The target is a RelE/StbE family mRNA interferase from Pseudomonadota, the toxin of a type II toxin-antitoxin system. Its site spans a helix near the N-terminus, the face of a β-sheet with neighbouring loops, and a proline-rich C-terminal tail.

Target sequence: MKLIWARPSAADRRAIRDYIAQENPAAALALDELFSEKALLLTKHPGIGRPGRIVGTRELVIQRNYILIYRVIGGVVRVLGLVHAARQWPPTP

The binder was a 115-residue nanobody, which started as: QLQLVESGGGLVQAGGSMRLSCAASRNDPFVVLGWHRQAPGKQRELVAKIWLGVPDYADSVKGRFTISRDNTKNTVYLQMNSLKVEDTAVYYCAAVPAFFAPIYWGQGTQVTVSS

Backbone model:
């Protein structure tokens, strides 16, 4: 299967890394590498996530704290977003 | 740079209908799209939002307003029916392009409901 990080999810990865790096650069890098590893795992095991809160999506919990939101269509795993589980979401505009 | 351009505002009689449009400058999925409004002398308030295709509405507009999105045109709409004088405000489009991104705002469009 092919893996695509949608533009919003790539921005989320970058934002999380930058936020953590303010206090602990090594932890930020390690977590970002783990996000990449878990997303690649979905290309081999796309069903390991749970059905998502939004219809047609799935969610993979990473380290109890993060949720990778993704969709599987036509042999492609598309990562739609990455959120912290304790954060209230969806965000309010 | 994400830019939002509202259109469709104007003058309408009470009981009438109006459709607002908001065109985004990027052809990306947004995680949240919404409409806020600010009446004279009041704080800006949420009217409606879509979170990954799931709509939500302020109580004051439920049953009268419908938010929708045309992904092919990168445009969000607010259909406003059964308009009341109290709906008179500047309506702002808002977008959140990622969960950790800042909120982007349009310039606003005036909606005036006359009795």
């Amino acid at each position: 299967m092919k893996l695509i990080w949608a533009r919003p999810s790539a921005a989320d990865r970058r934002a999380i890394r930058d936020y953590i790096a303010q206090e602990n650069p090594a932890a930020a890098l390690a977590l970002d590498e783990l996000f990449s590893e878990k997303a690649l795992l979905l290309t081999k095991h796309p069903g390991i996530g749970r059905p998502g809160r939004i219809v047609g999506t799935r969610e993979l919990v990473i380290q109890r704290n993060y949720i990778l939101i993704y969709r599987v269509i036509g042999g492609v795993v598309r990562v739609l977003g990455l959120v912290h589980a304790a954060r209230q979401w969806p965000p309010t505009p | 740079q994400l830019q939002l351009v509202e259109s469709g505002g104007g003058l309408v009689q009470a009981g009438g209908s109006m459709r607002l449009s908001c065109a985004a400058s990027r052809n990306d999925p947004f995680v949240v799209l919404g409409w806020h409004r600010q009446a004279p002398g009041k704080q800006r308030e949420l009217v409606a939002k879509i979170w990954l295709g799931v709509p939500d509405y302020a109580d004051s507009v439920k049953g009268r307003f419908t938010i929708s999105r045309d992904n092919t045109k990168n445009t969000v709409y607010l259909q406003m029916n059964s308009l009341k004088v109290e709906d008179t405000a500047v309506y702002y489009c808002a977008a959140v392009p990622a969960f950790f991104a800042p909120i982007y705002w349009g310039q606003g469009t005036q909606v005036t409901v006359s009795s």

Numbering is sequential along each chain and follows no antibody scheme. All structures and binding effects described here were computed, and none is an experimental measurement.

In the starting design, the binder's CDR3 reached the target's helix, sheet and tail, while CDR2 gathered around target Ile54. CDR1 met both target Arg7 and the tail. Each trial made one replacement in the current lead, the best design up to that point, and was compared with it.

## Trial 1: L33F

Binder Leu33 in CDR1 only grazed the target's last residue, Pro93. With L33F, the design underperformed the starting sequence in silico. No reliable pose emerged, and so faint an original contact does not explain the result.

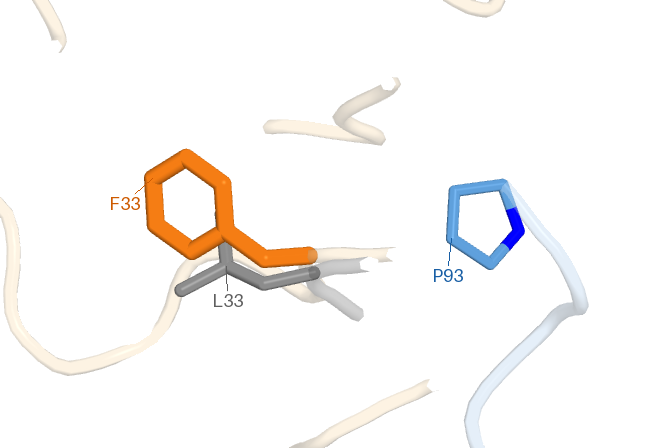
L33F beside target Pro93, with the old side chain in gray, the new one in orange and the target in blue. The close-ups each come from a single predicted structure, whose polar contacts are dashed; some don't hold up in repeat predictions, and the text doesn't count them.

## Trial 2: L52N

L52N put a polar amide in place of a CDR2 leucine that rested on target Ile54. The predicted effect was negative. The variant could not be placed with confidence, but asparagine is plausibly a poorer partner for a nonpolar isoleucine.

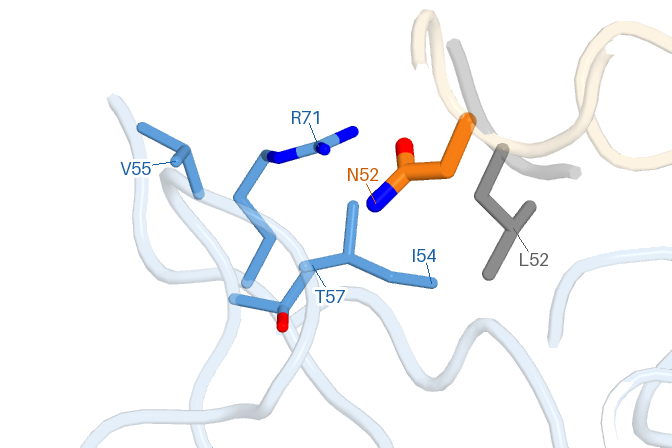
L52N overlaid on the earlier design's pose, with target Ile54, Val55, Thr57 and Arg71.

## Trial 3: V96E

Binder Val96 in CDR3 lay against target Pro91 and Pro93, and V96E made it longer and acidic. This variant underperformed in silico. Its contacts were uncertain, though proline rings would offer little to compensate a partly buried charge.

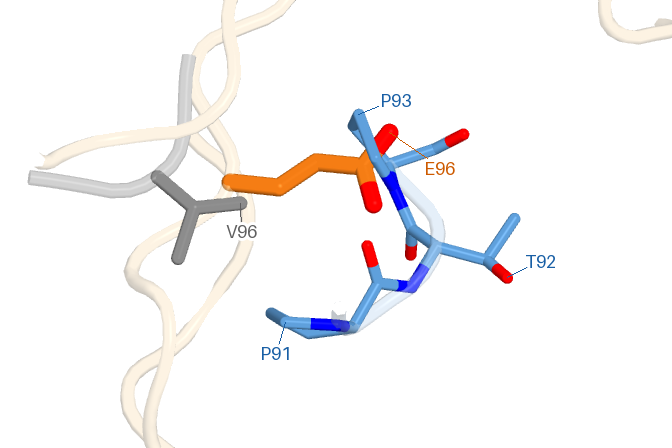
V96E superimposed on the earlier design's pose, near target Pro91, Thr92 and Pro93.

## Trial 4: I103W

I103W greatly enlarged a CDR3 side chain that touched target Pro93. The replacement had a negative predicted effect and gave no dependable pose. The indole may have been too bulky for the space beside the tail.

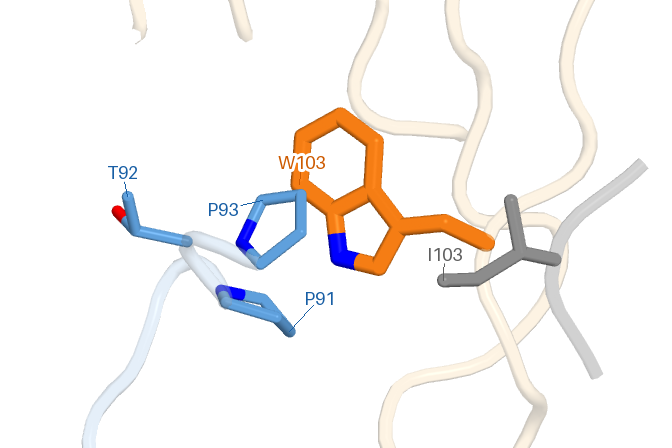
I103W with target Pro91, Thr92 and Pro93.

## Trial 5: V96T

V96T kept the branched shape of binder Val96, the neighbour of target Pro91 and Pro93, but exchanged a methyl group for a hydroxyl. In silico, it underperformed the current lead. Although its placement was unresolved, this result and V96E together suggest that the position prefers a nonpolar side chain.

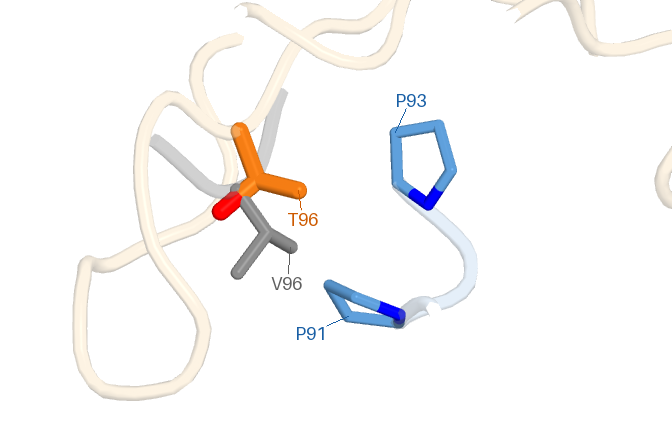
V96T next to target Pro91 and Pro93.

## Trial 6: A98I

Binder Ala98 in CDR3 sat against Pro8 of the target helix, and A98I gave it a larger, branched side chain. The effect was predicted to be negative, leaving the starting design as the current lead. No trustworthy pose was obtained, so crowding against the helix is only a possible cause.

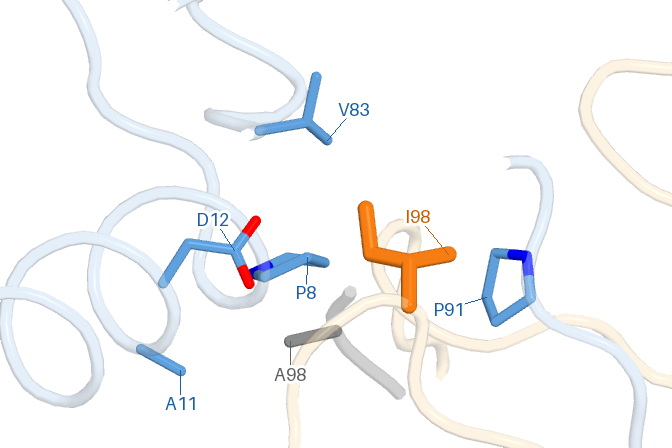
A98I laid onto the earlier design's pose, with target Pro8, Ala11, Asp12, Val83 and Pro91.

## Trial 7: V32Y

V32Y introduced an aromatic ring in CDR1, where valine had contacted target Pro91 and Pro93. The variant outperformed the starting design in silico by a wide margin and became the current lead.

Tyr32 itself only brushed target Pro91, but the interface shifted around it. Binder Pro29 now met target Arg7 and Pro8, and binder Val31 also reached Pro8. Meanwhile, binder His36 lost its hydrogen bond to the backbone of target Pro93, binder Val96 left that same proline, and binder Phe99 left target Pro91. The benefit may therefore have come from reseating CDR1 against the helix more than from the tyrosine's own contact.

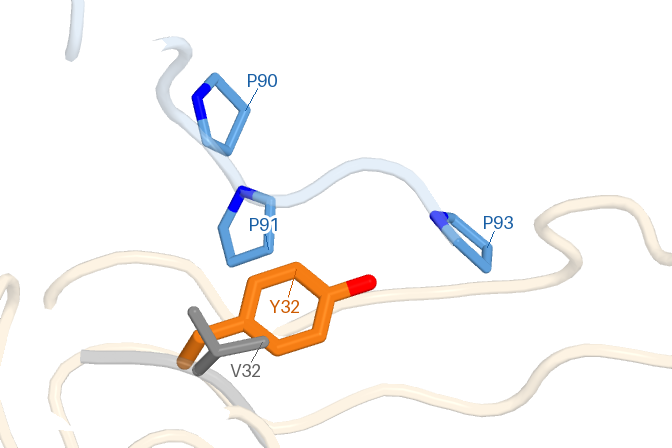
V32Y alongside target Pro90, Pro91 and Pro93.

## Trial 8: F100E

Binder Phe100 in CDR3 covered Asp12, Ala15 and Ile16 of the target helix and made a backbone hydrogen bond to Asp12. The predicted effect of F100E was strongly negative, and the model settled on no convincing pose. Glutamate probably cost twice, by removing a ring from a nonpolar patch and by bringing a like charge close to Asp12.

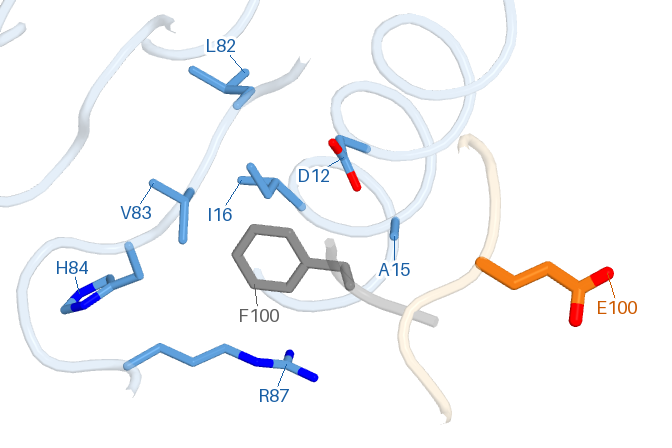
F100E overlaid on the earlier design's pose, with target residues including Asp12, Ala15, Ile16 and Arg87.

## Trial 9: F100I

F100I substituted a smaller hydrophobic group for the same ring over target Asp12, Ala15 and Ile16. It underperformed the current lead in silico. Binder Ile100 kept the backbone hydrogen bond and the contacts with Asp12 and Ala15, but no longer reached Ile16. The milder penalty than with glutamate suggests that nonpolar character supplies part of what is needed, and the ring's reach adds more.

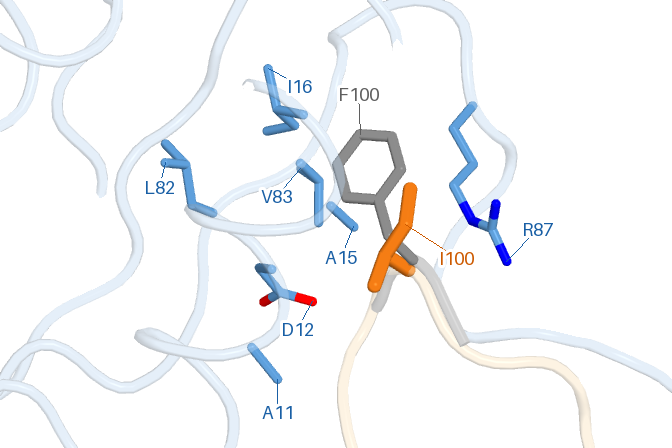
F100I among target residues including Asp12, Ala15, Ile16 and Val83.

## Trial 10: L52F

In the current lead, binder Leu52 touched target Ile54 and formed a backbone hydrogen bond with target Arg71. Enlarging it through L52F had a negative predicted effect. Phe52 retained Ile54 and added target Leu80, while binder Ile103 gained target Pro91. However, the Arg71 bond disappeared, and binder Val54 parted from target Ile54. The ring seems to have displaced CDR2, sacrificing more useful contacts than it added.

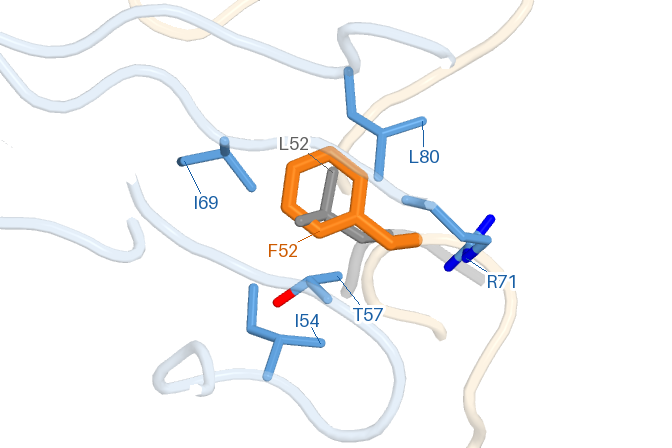
L52F with target Ile54, Thr57, Ile69, Arg71 and Leu80.

## Trial 11: W51L

Binder Trp51 in CDR2 spanned target Ile54, Trp89, Pro90 and Pro91, and W51L reduced it to a compact aliphatic side chain. The design outperformed the current lead in silico, so W51L was carried forward with V32Y.

Leu51 touched only target Ile54 and Pro90. Elsewhere, binder Tyr32 and Ile103 gained contact with target Pro93, and binder Phe99 regained target Pro91. Removing the indole probably let the tail settle closer to the other binder loops, which would explain how a residue with fewer contacts could serve better.

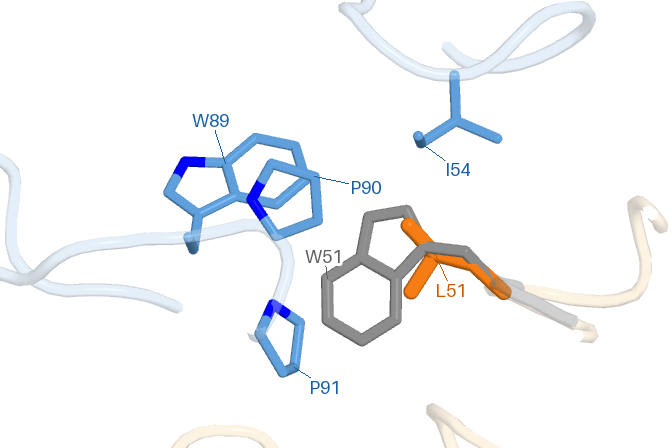
W51L beside target Ile54, Trp89, Pro90 and Pro91.

## Trial 12: F99Y

Binder Phe99 in CDR3 occupied a pocket lined by target Ile69, Gly81, Val83, Trp89 and Pro91, with a backbone hydrogen bond to target Asp12. F99Y added a single hydroxyl. In silico, the variant underperformed severely.

Tyr99 kept the Asp12 bond and still touched Val83 and Trp89, but left Ile69, Gly81 and Pro91. It lay instead against target Arg87 and Gln88, hydrogen bonding to their backbones and that of His84. Binder Leu52 gained target Trp89, while binder Phe100 lost target Ala15. The hydroxyl apparently drew the ring toward polar partners, whose hydrogen bonds did not repay the lost nonpolar packing.

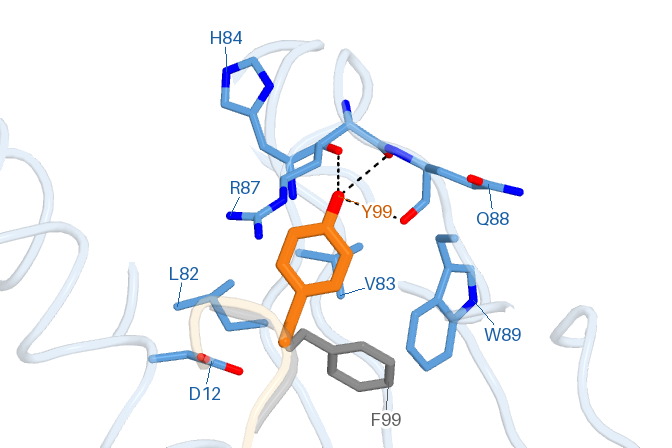
F99Y with target residues including Asp12, Val83, His84, Arg87, Gln88 and Trp89.

## Trial 13: P29E

P29E placed a flexible, acidic residue in CDR1, where proline had rested on target Arg7 and Pro8. The predicted effect was positive, and the replacement joined V32Y/W51L in the current lead.

Glu29 preserved the Pro8 contact, hydrogen bonded to the backbone of Arg7 and formed a salt bridge with target Arg78. Binder Asn27 also gained a backbone hydrogen bond to Arg7. An acid likely suits this basic edge of the site, and releasing proline's constraint may have helped the loop adjust.

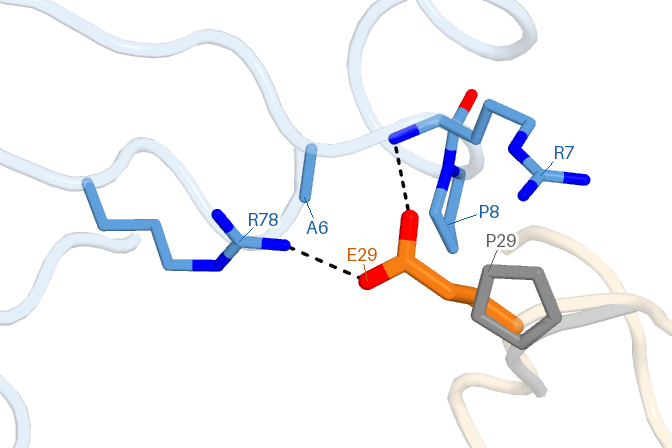
P29E near target Ala6, Arg7, Pro8 and Arg78.

## Trial 14: I103D

Binder Ile103 leaned on target Pro93 before I103D made it short and charged. The variant underperformed the current lead in silico. Asp103 made only glancing contact with Pro93, and the binder's framework residue His36 lost its packing there. Aspartate presumably offered the proline too little nonpolar surface.

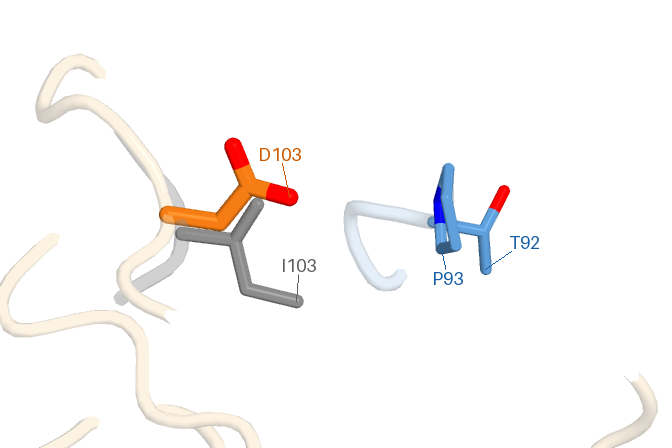
I103D next to target Thr92 and Pro93.

## Trial 15: A98V

A98V added two methyl groups to binder Ala98, which still sat against target Pro8. The predicted effect was large and negative, with no reliable pose to inspect. Since isoleucine had also been unfavorable in an earlier background, the simplest reading is that CDR3 approaches the helix too closely to admit a branched side chain here.

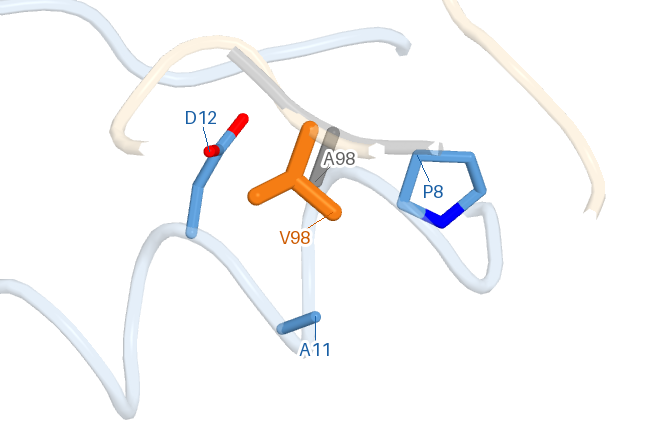
A98V with target Pro8, Ala11 and Asp12.

## Trial 16: F99Y with Glu29 present

F99Y was made again, now in V32Y/W51L/P29E, where binder Phe99 contacted target Asp12, Ile69, Gly81, Val83, Trp89 and Pro91. This design underperformed in silico.

Tyr99 again gave up Ile69, Gly81 and Pro91 and bonded to the backbones of target His84, Arg87 and Gln88. Its own backbone bonded to Arg87 as well as Asp12. Binder Leu51 gained target Pro91 as binder Tyr32 lost it, and binder Leu52 reached target Trp89. The same shift in two backgrounds supports the inference that filling the pocket matters more than adding hydrogen bonds beside it.

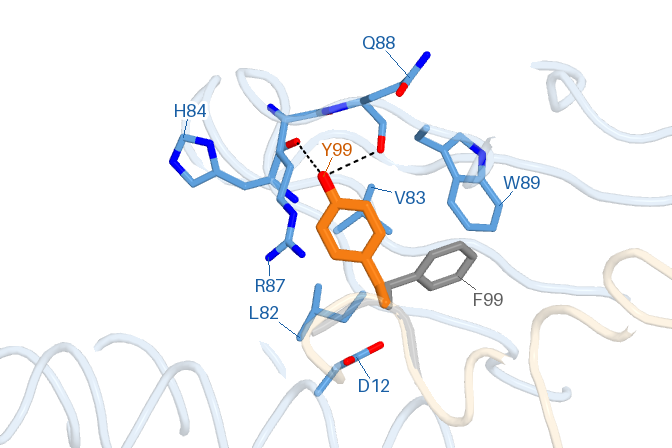
F99Y among target Asp12, Leu82, Val83, His84, Arg87, Gln88 and Trp89.

## Trial 17: E29Y

Binder Glu29 engaged the target's Arg7 backbone, Pro8 and Arg78, and E29Y exchanged it for a neutral aromatic residue. A negative effect was predicted. Tyr29 retained only the Pro8 contact. Proline, glutamate and tyrosine all touched Pro8, so glutamate's advantage probably lay in its salt bridge and hydrogen bond.

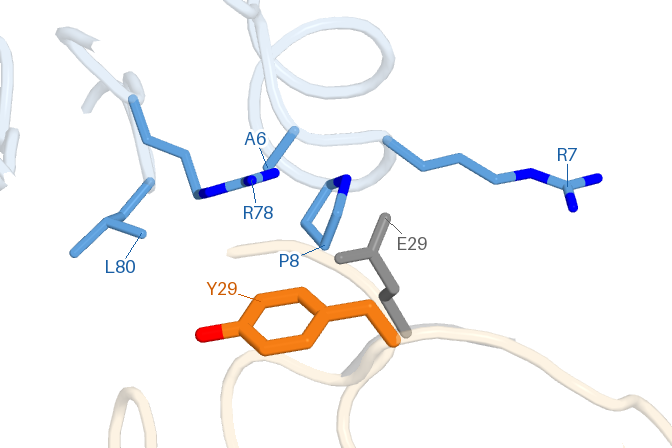
E29Y beside target Ala6, Arg7, Pro8, Arg78 and Leu80.

## Trial 18: F99E

F99E put a carboxylate in place of the binder ring held among target Ile69, Gly81, Val83, Trp89 and Pro91, next to Asp12. The variant greatly underperformed the current lead in silico and could not be positioned reliably. Loss of the ring, burial of a charge and repulsion from Asp12 could all have contributed.

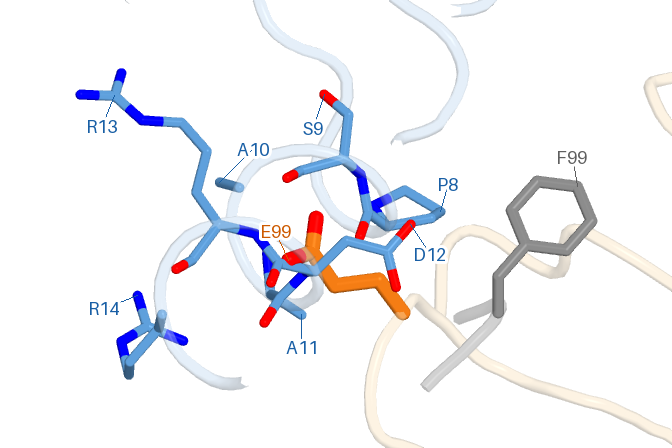
F99E superimposed on the earlier design's pose, with target Pro8 through Arg14.

## The resulting design

The best design overall was P29E/V32Y/W51L, which far outperformed the starting nanobody in silico and had a confidently predicted interface.

Final sequence: QLQLVESGGGLVQAGGSMRLSCAASRNDEFVYLGWHRQAPGKQRELVAKILLGVPDYADSVKGRFTISRDNTKNTVYLQMNSLKVEDTAVYYCAAVPAFFAPIYWGQGTQVTVSS

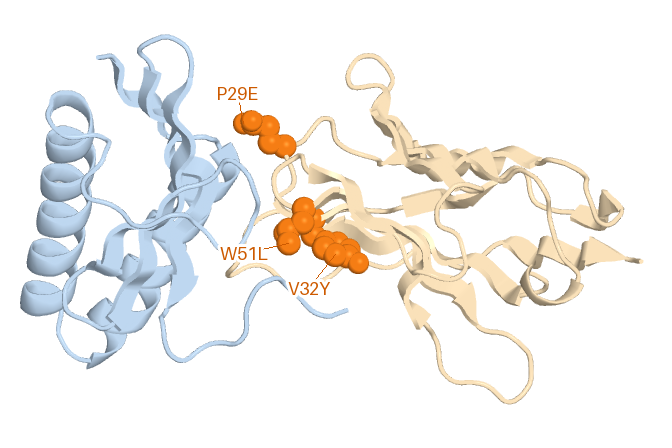
The whole final complex, with the target in pale blue, the binder in pale orange and the P29E/V32Y/W51L side chains as orange spheres.

## What the predictions favor

The predictions favor an interface built on two CDR3 phenylalanines, both held to target Asp12 by backbone hydrogen bonds. Binder Phe99 fills the nonpolar pocket between sheet and tail, and Phe100 covers target Ala15 and Ile16. Beside them, binder position 98 is best kept as small as alanine.

In CDR1, they favor tyrosine at 32, apparently for how it seats the loop, and glutamate at 29 to pair with target Arg78. In CDR2, leucines at 51 and 52 suit the patch around target Ile54, where larger aromatic rings did less well. Near the target's tail, binder Leu33, Val96 and Ile103 were each preferred to the alternatives tried.

For predicted binding, the main things to avoid are acids at binder positions 99 and 100, a hydroxyl on the ring at 99, and branching at 98. Polar replacements at 52, 96 and 103 and extra bulk at 33 and 103 were also unfavorable. As modelled, this target prefers closely fitted nonpolar side chains across the middle of the site, with negative charge reserved for its arginine-bearing edge.